User: The target is a plasmid stabilization system protein from Methanosarcinaceae: MNYEGLFTNAFKKDLKAIKKKHPDNLNKIVDSIENKILNTPFSEDVKQLTCFNYYRFRVGKYRIIFDFEDDNKLLFLAVDIRSSIYEKLRERFNKC

The starting antibody Fv, with heavy (HC) and light (LC) chains each numbered sequentially, is: VH: QVELVQSGAEVKKPGESLKISCKGSGYNFALRRIGWVRQAPGKGLEWMGIIRPRDSNIRYSPSFQGQVTISADKSISTAYLQWSSLKASDTAMYYCATLTRLTAKRQYWGQGTLVTVSS VL: DIALTQPASVSGSPGQSITISCTGTSSDGGLSDHVSWYQQHPGKAPKLMIYDVSKRPSGVSNRFSGSKSGNTASLTISGLQAEDEADYYCSSGNEFSPDPVFGGGTKLTVL

Advisor: Every structure and binding effect discussed here is a computational prediction, not a measurement.

User: The first trial changes HC Leu31 to Arg and HC Leu102 to Trp. The leucines rest on target Asp71 and Leu75, respectively. Is predicted binding tighter, looser or the same?

Advisor: Looser, so the start remains the baseline. No reliable pose emerges. Tryptophan may be too bulky beside target Leu75, but either change could be responsible.

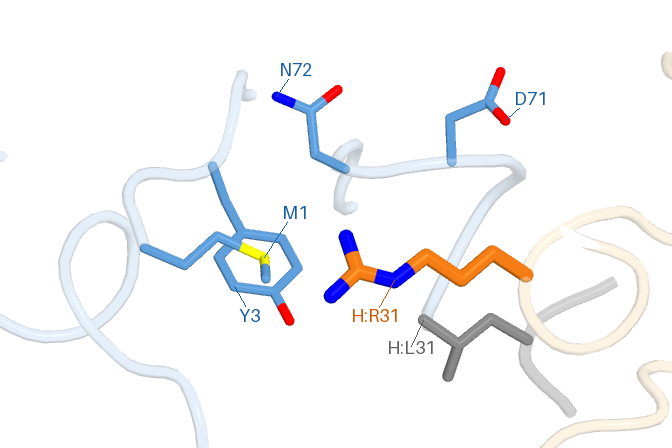
HC Leu31 to Arg near target Tyr3 and Asp71, with the old side chain gray, the new one orange and target residues blue. These views use one predicted model apiece and draw its polar contacts as dashes; the text follows the consensus of the predictions, so the two can differ.

User: Take HC Asn57 to Phe and HC Leu102 to Val, where the old residues touch target Asn53 and Leu75. Does this variant outperform the baseline?

Advisor: Yes, it is predicted to, and it becomes the baseline. HC Phe57 still meets target Asn53, while HC Val102 keeps target Leu75 and adds packing and a backbone hydrogen bond with Glu69. The shorter side chain may let the loop settle closer, though neither change is tested alone.

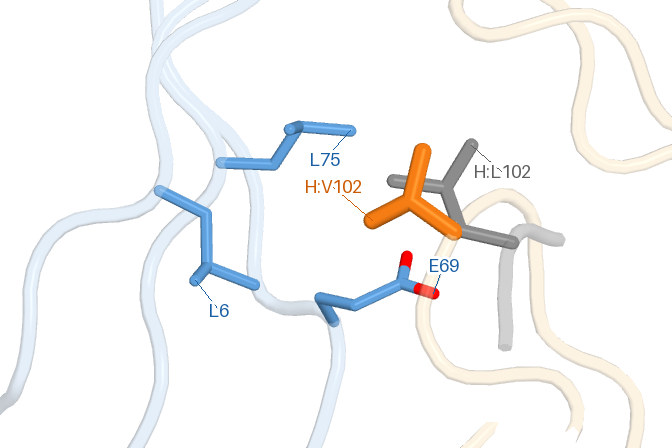
HC Leu102 to Val among target Leu6, Glu69 and Leu75.

User: Next come HC Arg52 to Tyr and HC Arg101 to Tyr. Both arginines form salt bridges with target Asp67, the latter also with Glu69. Which way, if any, does binding move?

Advisor: Sharply downward in the prediction, so both arginines stay. The variant cannot be placed with confidence. Neutral tyrosines probably cannot replace charge pairing on this acidic strand.

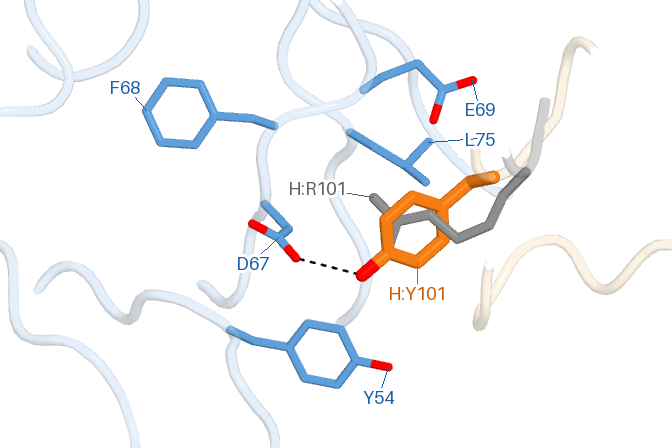
HC Arg101 to Tyr near target Asp67, Glu69 and Leu75.

User: HC Thr103 hydrogen-bonds to target Glu69, while LC His34 has no lasting target contact. Changing HC Thr103 to Leu and LC His34 to Leu would impair recognition. True?

Advisor: Not true; predicted recognition improves, and both changes enter the baseline. HC Leu103 gives up the side-chain hydrogen bond but keeps the backbone one to target Glu69 and reaches Leu6. That hydrophobic contact plausibly helps. LC Leu34 stays off the target, though it could contribute indirectly.

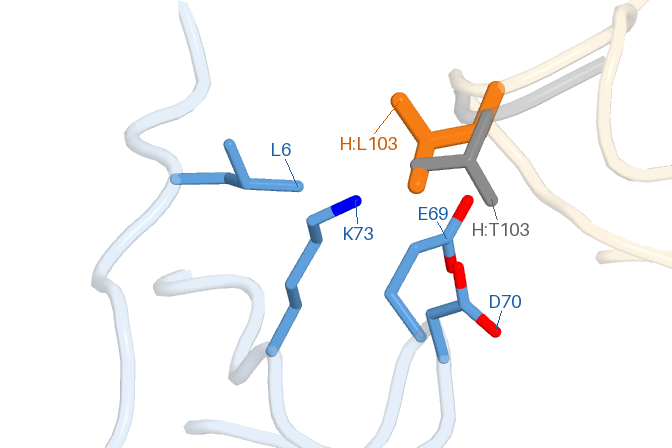
HC Thr103 to Leu beside target Leu6 and Glu69.

User: Consider HC Arg106 to Ser and LC Gly29 to Val. The arginine forms a salt bridge with target Asp70; the glycine has no regular partner. Is affinity gained or lost?

Advisor: Predicted affinity falls greatly, and the baseline stands. There is no dependable pose. Removing the salt bridge is a likely cost, although replacing a flexible glycine could also strain its loop.

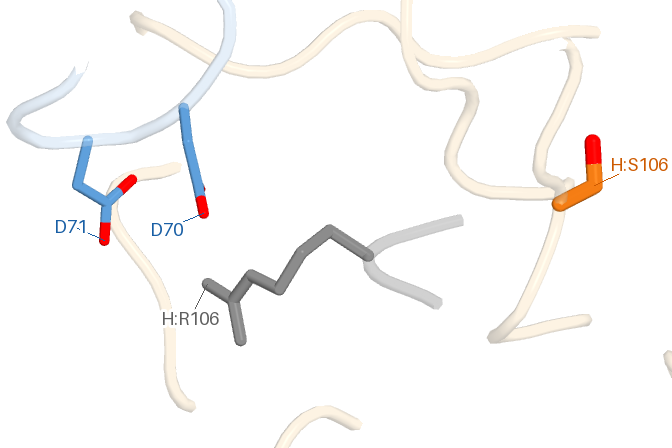
HC Arg106 to Ser, overlaid on the baseline pose, near target Asp70 and Asp71.

User: Now try HC Arg32 to His and LC Glu95 to Leu. The arginine pairs with target Asp70; the glutamate touches target Thr8 and hydrogen-bonds to the Asn9 backbone. Tighter, looser or the same?

Advisor: Far looser, as modelled, so neither is kept. The pose is uncertain, but mostly neutral histidine would be a poor salt-bridge partner, and leucine's side chain cannot hydrogen-bond.

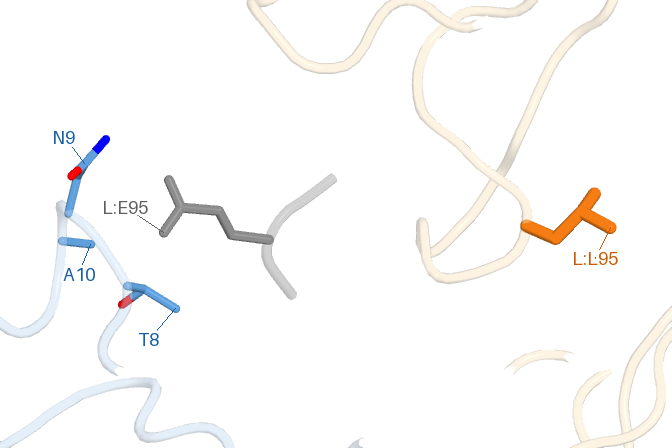
LC Glu95 to Leu, overlaid on the baseline pose, near target Thr8, Asn9 and Ala10.

User: HC Thr100 lies against target Glu69, and LC Ser97 against target Phe93. Does HC Thr100 to Val with LC Ser97 to Ile outperform the baseline?

Advisor: No, predicted performance is on par, and the baseline is unchanged. Each new residue keeps the same partner, suggesting that neither hydroxyl is essential.

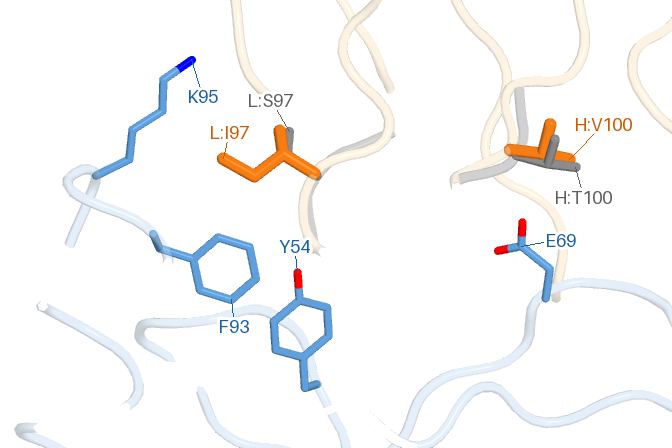
LC Ser97 to Ile and HC Thr100 to Val with target Phe93 and Glu69.

User: HC Arg54 leans on target Phe42, and HC Phe57 on target Asn53. In what direction, if any, do HC Arg54 to Thr and HC Phe57 to Arg move binding?

Advisor: Steeply downward, by prediction, and both are dropped. No trustworthy pose shows why. Another arginine in an already basic binding site may be unfavorable, but the two effects cannot be separated.

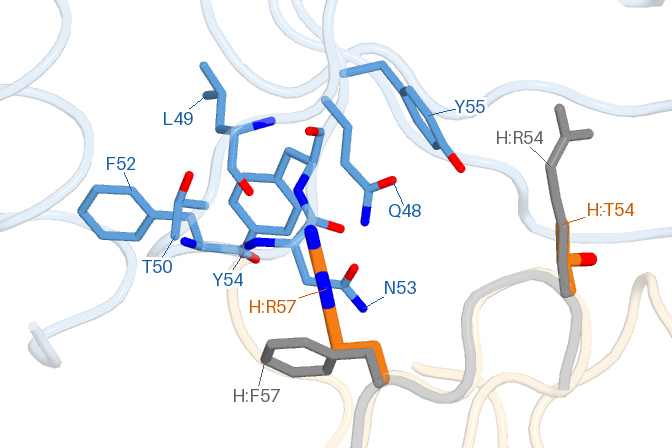
HC Phe57 to Arg and HC Arg54 to Thr, overlaid on the baseline pose, near target Gln48, Asn53 and Tyr55.

User: HC Phe57 touches target Asn53, while HC Arg101 bridges target Asp67 and Glu69 and lies against Leu75. Changing HC Phe57 to Ser and HC Arg101 to Ser would impair recognition. True?

Advisor: True; predicted recognition suffers badly, with no clear pose, and the baseline holds. Serine offers neither charge nor much packing surface. Both replacements of HC Arg101 accompany large losses, which suggests that it matters, though neither is isolated.

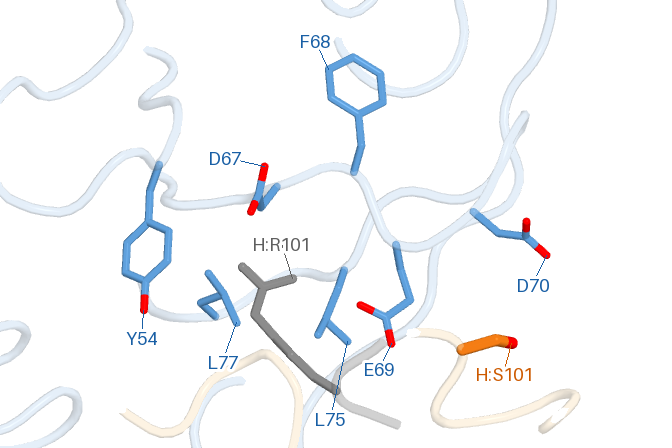
HC Arg101 to Ser, overlaid on the baseline pose, near target Asp67, Glu69 and Leu75.

User: Take HC Leu103 to Trp and LC Phe96 to Tyr. The leucine contacts target Leu6 and Glu69; the phenylalanine sits among target Ala10, Leu77 and Arg92. Does the variant gain or lose affinity?

Advisor: It loses a great deal of predicted affinity and is set aside. HC Trp103 leaves target Leu6 for Lys73 and a hydrogen bond with Asp70. LC Tyr96 trades target Leu77 for Phe93. Each gives up packing against a leucine, which the new contacts apparently do not repay.

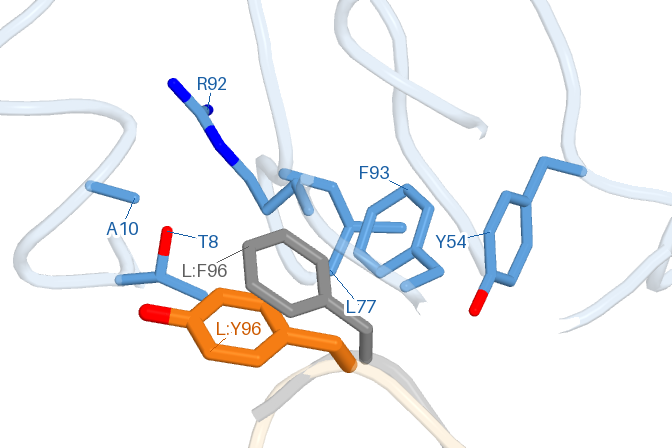
LC Phe96 to Tyr among target Ala10, Leu77, Arg92 and Phe93.

User: What about HC Arg54 to Leu and HC Thr100 to Gly? The old residues touch target Phe42 and Glu69, respectively. Tighter, looser or the same?

Advisor: About the same, as computed, so the baseline stays. HC Leu54 meets target Phe68, while HC Gly100 only grazes target Glu69. HC Arg52 and HC Asp55 gain hydrogen bonds to target Tyr55. Gains and losses may cancel, or both changes may matter little.

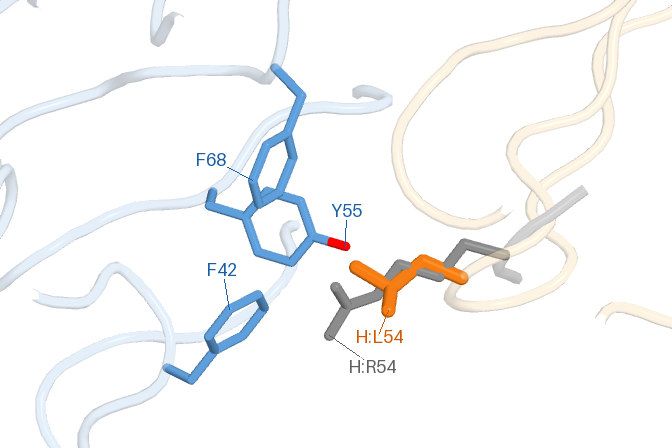
HC Arg54 to Leu near target Phe42, Tyr55 and Phe68.

User: HC Val102 and HC Leu103 both hold target Glu69 through their backbones, and touch target Leu75 and Leu6, respectively. Does HC Val102 to Ile with HC Leu103 to Ser beat the baseline?

Advisor: No, it is predicted to underperform by a wide margin and is discarded. Without a reliable pose the cause is uncertain: serine may forfeit hydrophobic packing, and isoleucine may crowd the loop.

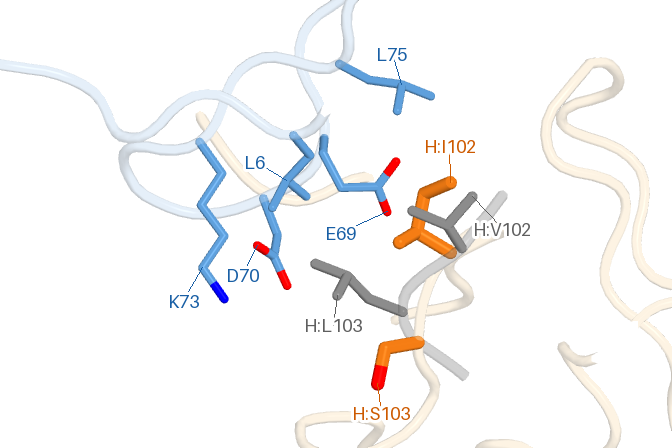
HC Val102 to Ile and HC Leu103 to Ser near target Leu6, Glu69 and Leu75.

User: HC Asp55 hydrogen-bonds to target Gln48, and HC Arg106 pairs with target Asp70. Which way, if any, do HC Asp55 to Ser and HC Arg106 to Tyr shift binding?

Advisor: Far downward in the prediction, so neither carries forward. The pose is unresolved. As with serine at HC 106, the missing positive charge is a plausible cause, though shortening HC Asp55 may also hurt.

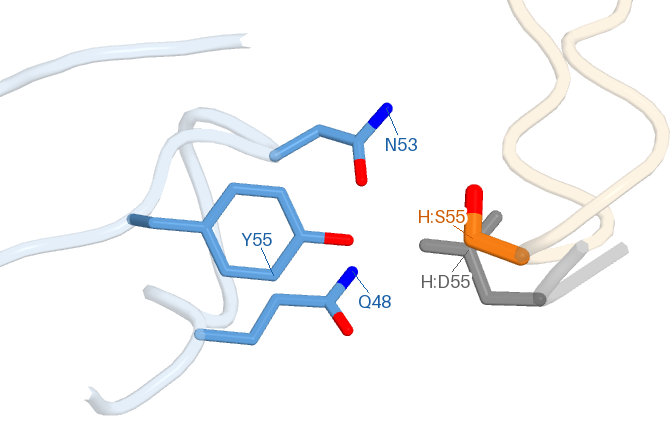
HC Asp55 to Ser, overlaid on the baseline pose, near target Gln48, Asn53 and Tyr55.

User: HC Ser56 has no consistent target contact, while HC Leu103 engages target Leu6 and Glu69. Changing HC Ser56 to Asp and HC Leu103 to Ser would impair recognition. True?

Advisor: True; modelled recognition is severely impaired, and the baseline remains. Neither new residue holds the target, so even the backbone bond from HC 103 to target Glu69 disappears. Leucine's packing may anchor that stretch of loop, although added negative charge could also count against binding this acidic site.

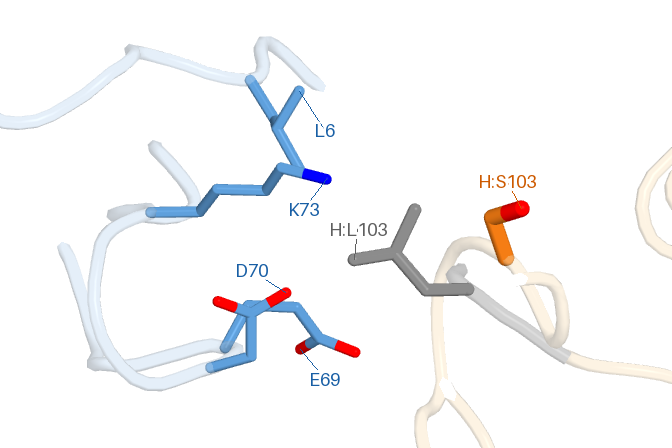
HC Leu103 to Ser near target Leu6, Glu69 and Asp70.

User: Consider HC Asn28 to His and HC Arg54 to Leu. The asparagine touches target Asp71 and bonds to it through its backbone; the arginine rests on target Phe42. Is affinity gained or lost?

Advisor: Predicted affinity is gained, making this the baseline. HC His28 keeps the same contacts, and HC Leu54 just brushes target Tyr55 and Phe68. Elsewhere, HC Arg52 gains a hydrogen bond to target Tyr55, and HC Arg106 a salt bridge to target Asp71. The benefit may therefore be indirect. HC Leu54 also appears in an earlier neutral pair, so the credit cannot be assigned.

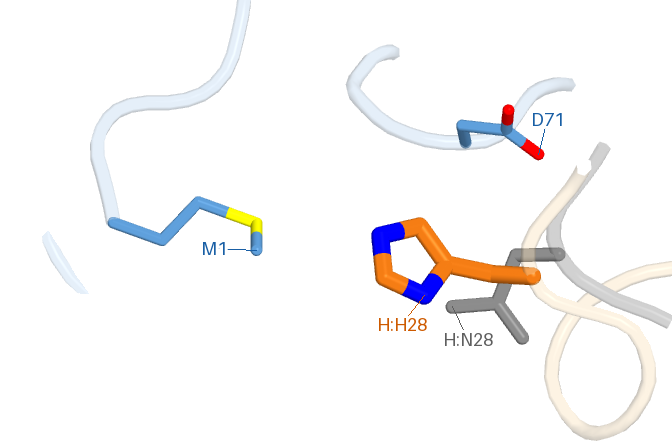
HC Asn28 to His beside target Met1 and Asp71.

User: Next are HC Leu31 to His and HC Arg59 to Met. The leucine now lies against target Phe68; the arginine skims target Cys51, Phe93 and Lys95. Tighter, looser or the same?

Advisor: Looser, by prediction, so both are left out. HC His31 adds contact with target Tyr3 and a hydrogen bond to the Asp71 backbone, and HC Met59 settles on target Phe93. However, HC Asp55, HC Phe57 and LC Ser97 lose contacts with target Asn53, Cys51 and Phe93, respectively, which may outweigh the gains.

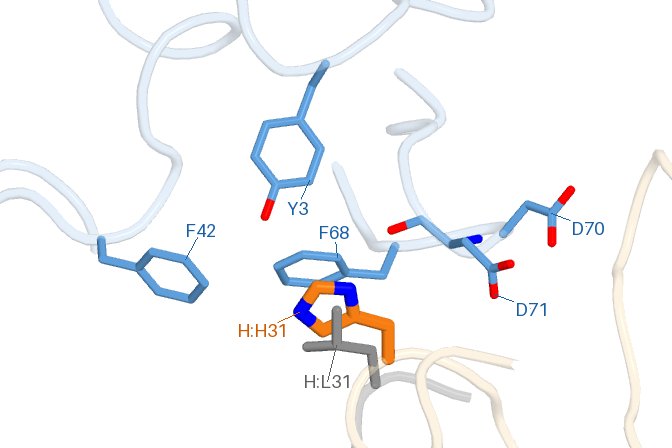
HC Leu31 to His near target Tyr3, Phe68 and Asp71.

User: HC Leu54 lightly touches target Tyr55 and Phe68, as LC Asp28 does target Asn94. Does HC Leu54 to Ile with LC Asp28 to Pro outperform the baseline?

Advisor: No, predicted binding is about level, and the baseline is retained. HC Ile54 grazes target Tyr55, and LC Pro28 has no stable contact. Both positions seem peripheral enough to tolerate these changes.

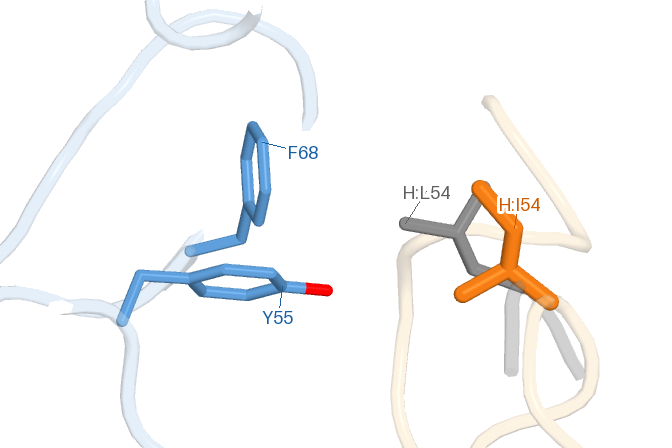
HC Leu54 to Ile near target Tyr55 and Phe68.

User: HC His28 contacts target Asp71, and HC Leu103 touches target Leu6, Glu69 and Asp70. In what direction, if any, do HC His28 to Leu and HC Leu103 to Asn move binding?

Advisor: Downward, as predicted, so neither is adopted. HC Leu28 preserves the contacts with target Asp71. HC Asn103 keeps its backbone bond to target Glu69 and hydrogen-bonds to Asp70, but loses the leucine's packing. That loss seems the likelier cause, though the changes come together.

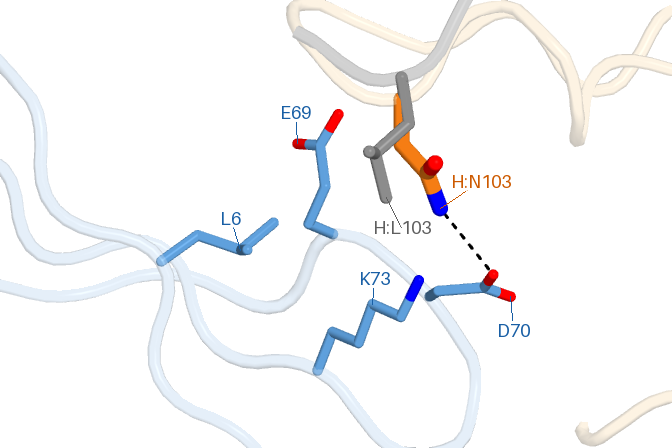
HC Leu103 to Asn near target Leu6, Glu69 and Asp70.

User: Which design is best overall?

Advisor: It combines HC Asn28 to His, HC Arg54 to Leu, HC Asn57 to Phe, HC Leu102 to Val, HC Thr103 to Leu and LC His34 to Leu. Its modelled interface is confident, and its predicted binding is far better than the start's.

Its sequence is: VH: QVELVQSGAEVKKPGESLKISCKGSGYHFALRRIGWVRQAPGKGLEWMGIIRPLDSFIRYSPSFQGQVTISADKSISTAYLQWSSLKASDTAMYYCATLTRVLAKRQYWGQGTLVTVSS VL: DIALTQPASVSGSPGQSITISCTGTSSDGGLSDLVSWYQQHPGKAPKLMIYDVSKRPSGVSNRFSGSKSGNTASLTISGLQAEDEADYYCSSGNEFSPDPVFGGGTKLTVL

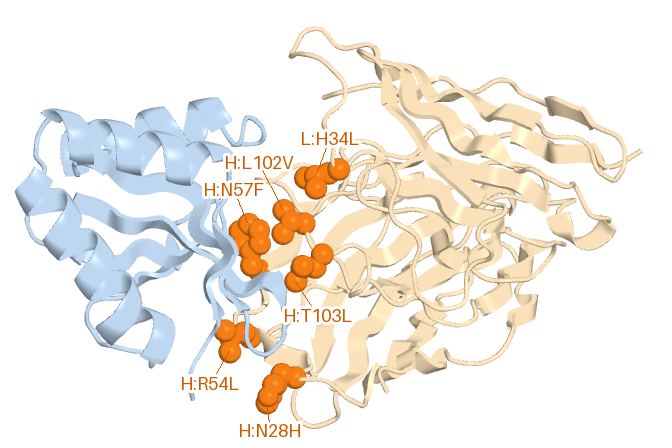
The whole final complex, with the target pale blue, the binder pale orange and side chains that differ from the start as orange spheres.

User: What does this target want from a binder?

Advisor: The predictions favor positive charge facing target Asp67, Glu69, Asp70 and Asp71, supplied by arginines at HC 32, 33, 52, 101 and 106. They also favor modest aliphatic side chains at HC 102 and 103, where valine and leucine cover target Leu75 and Leu6 while their backbones bond to Glu69.

Around that core, HC Asp55 hydrogen-bonds to target Gln48, Asn53 and Tyr55, and HC His28 meets target Asp71. Nonpolar packing comes from HC Leu31 on target Phe68, HC Phe57 on target Cys51 and Asn53, and LC Phe96 on target Ala10, Leu77 and Arg92. HC 54, HC 100 and LC 97 appear more tolerant.

Because the changes come in pairs, each preference is an inference. The predictions argue against removing the salt-bridging arginines, putting tryptophan at HC 102 or 103, making HC 103 small and polar, or trading hydrophobic packing for an extra hydrogen bond.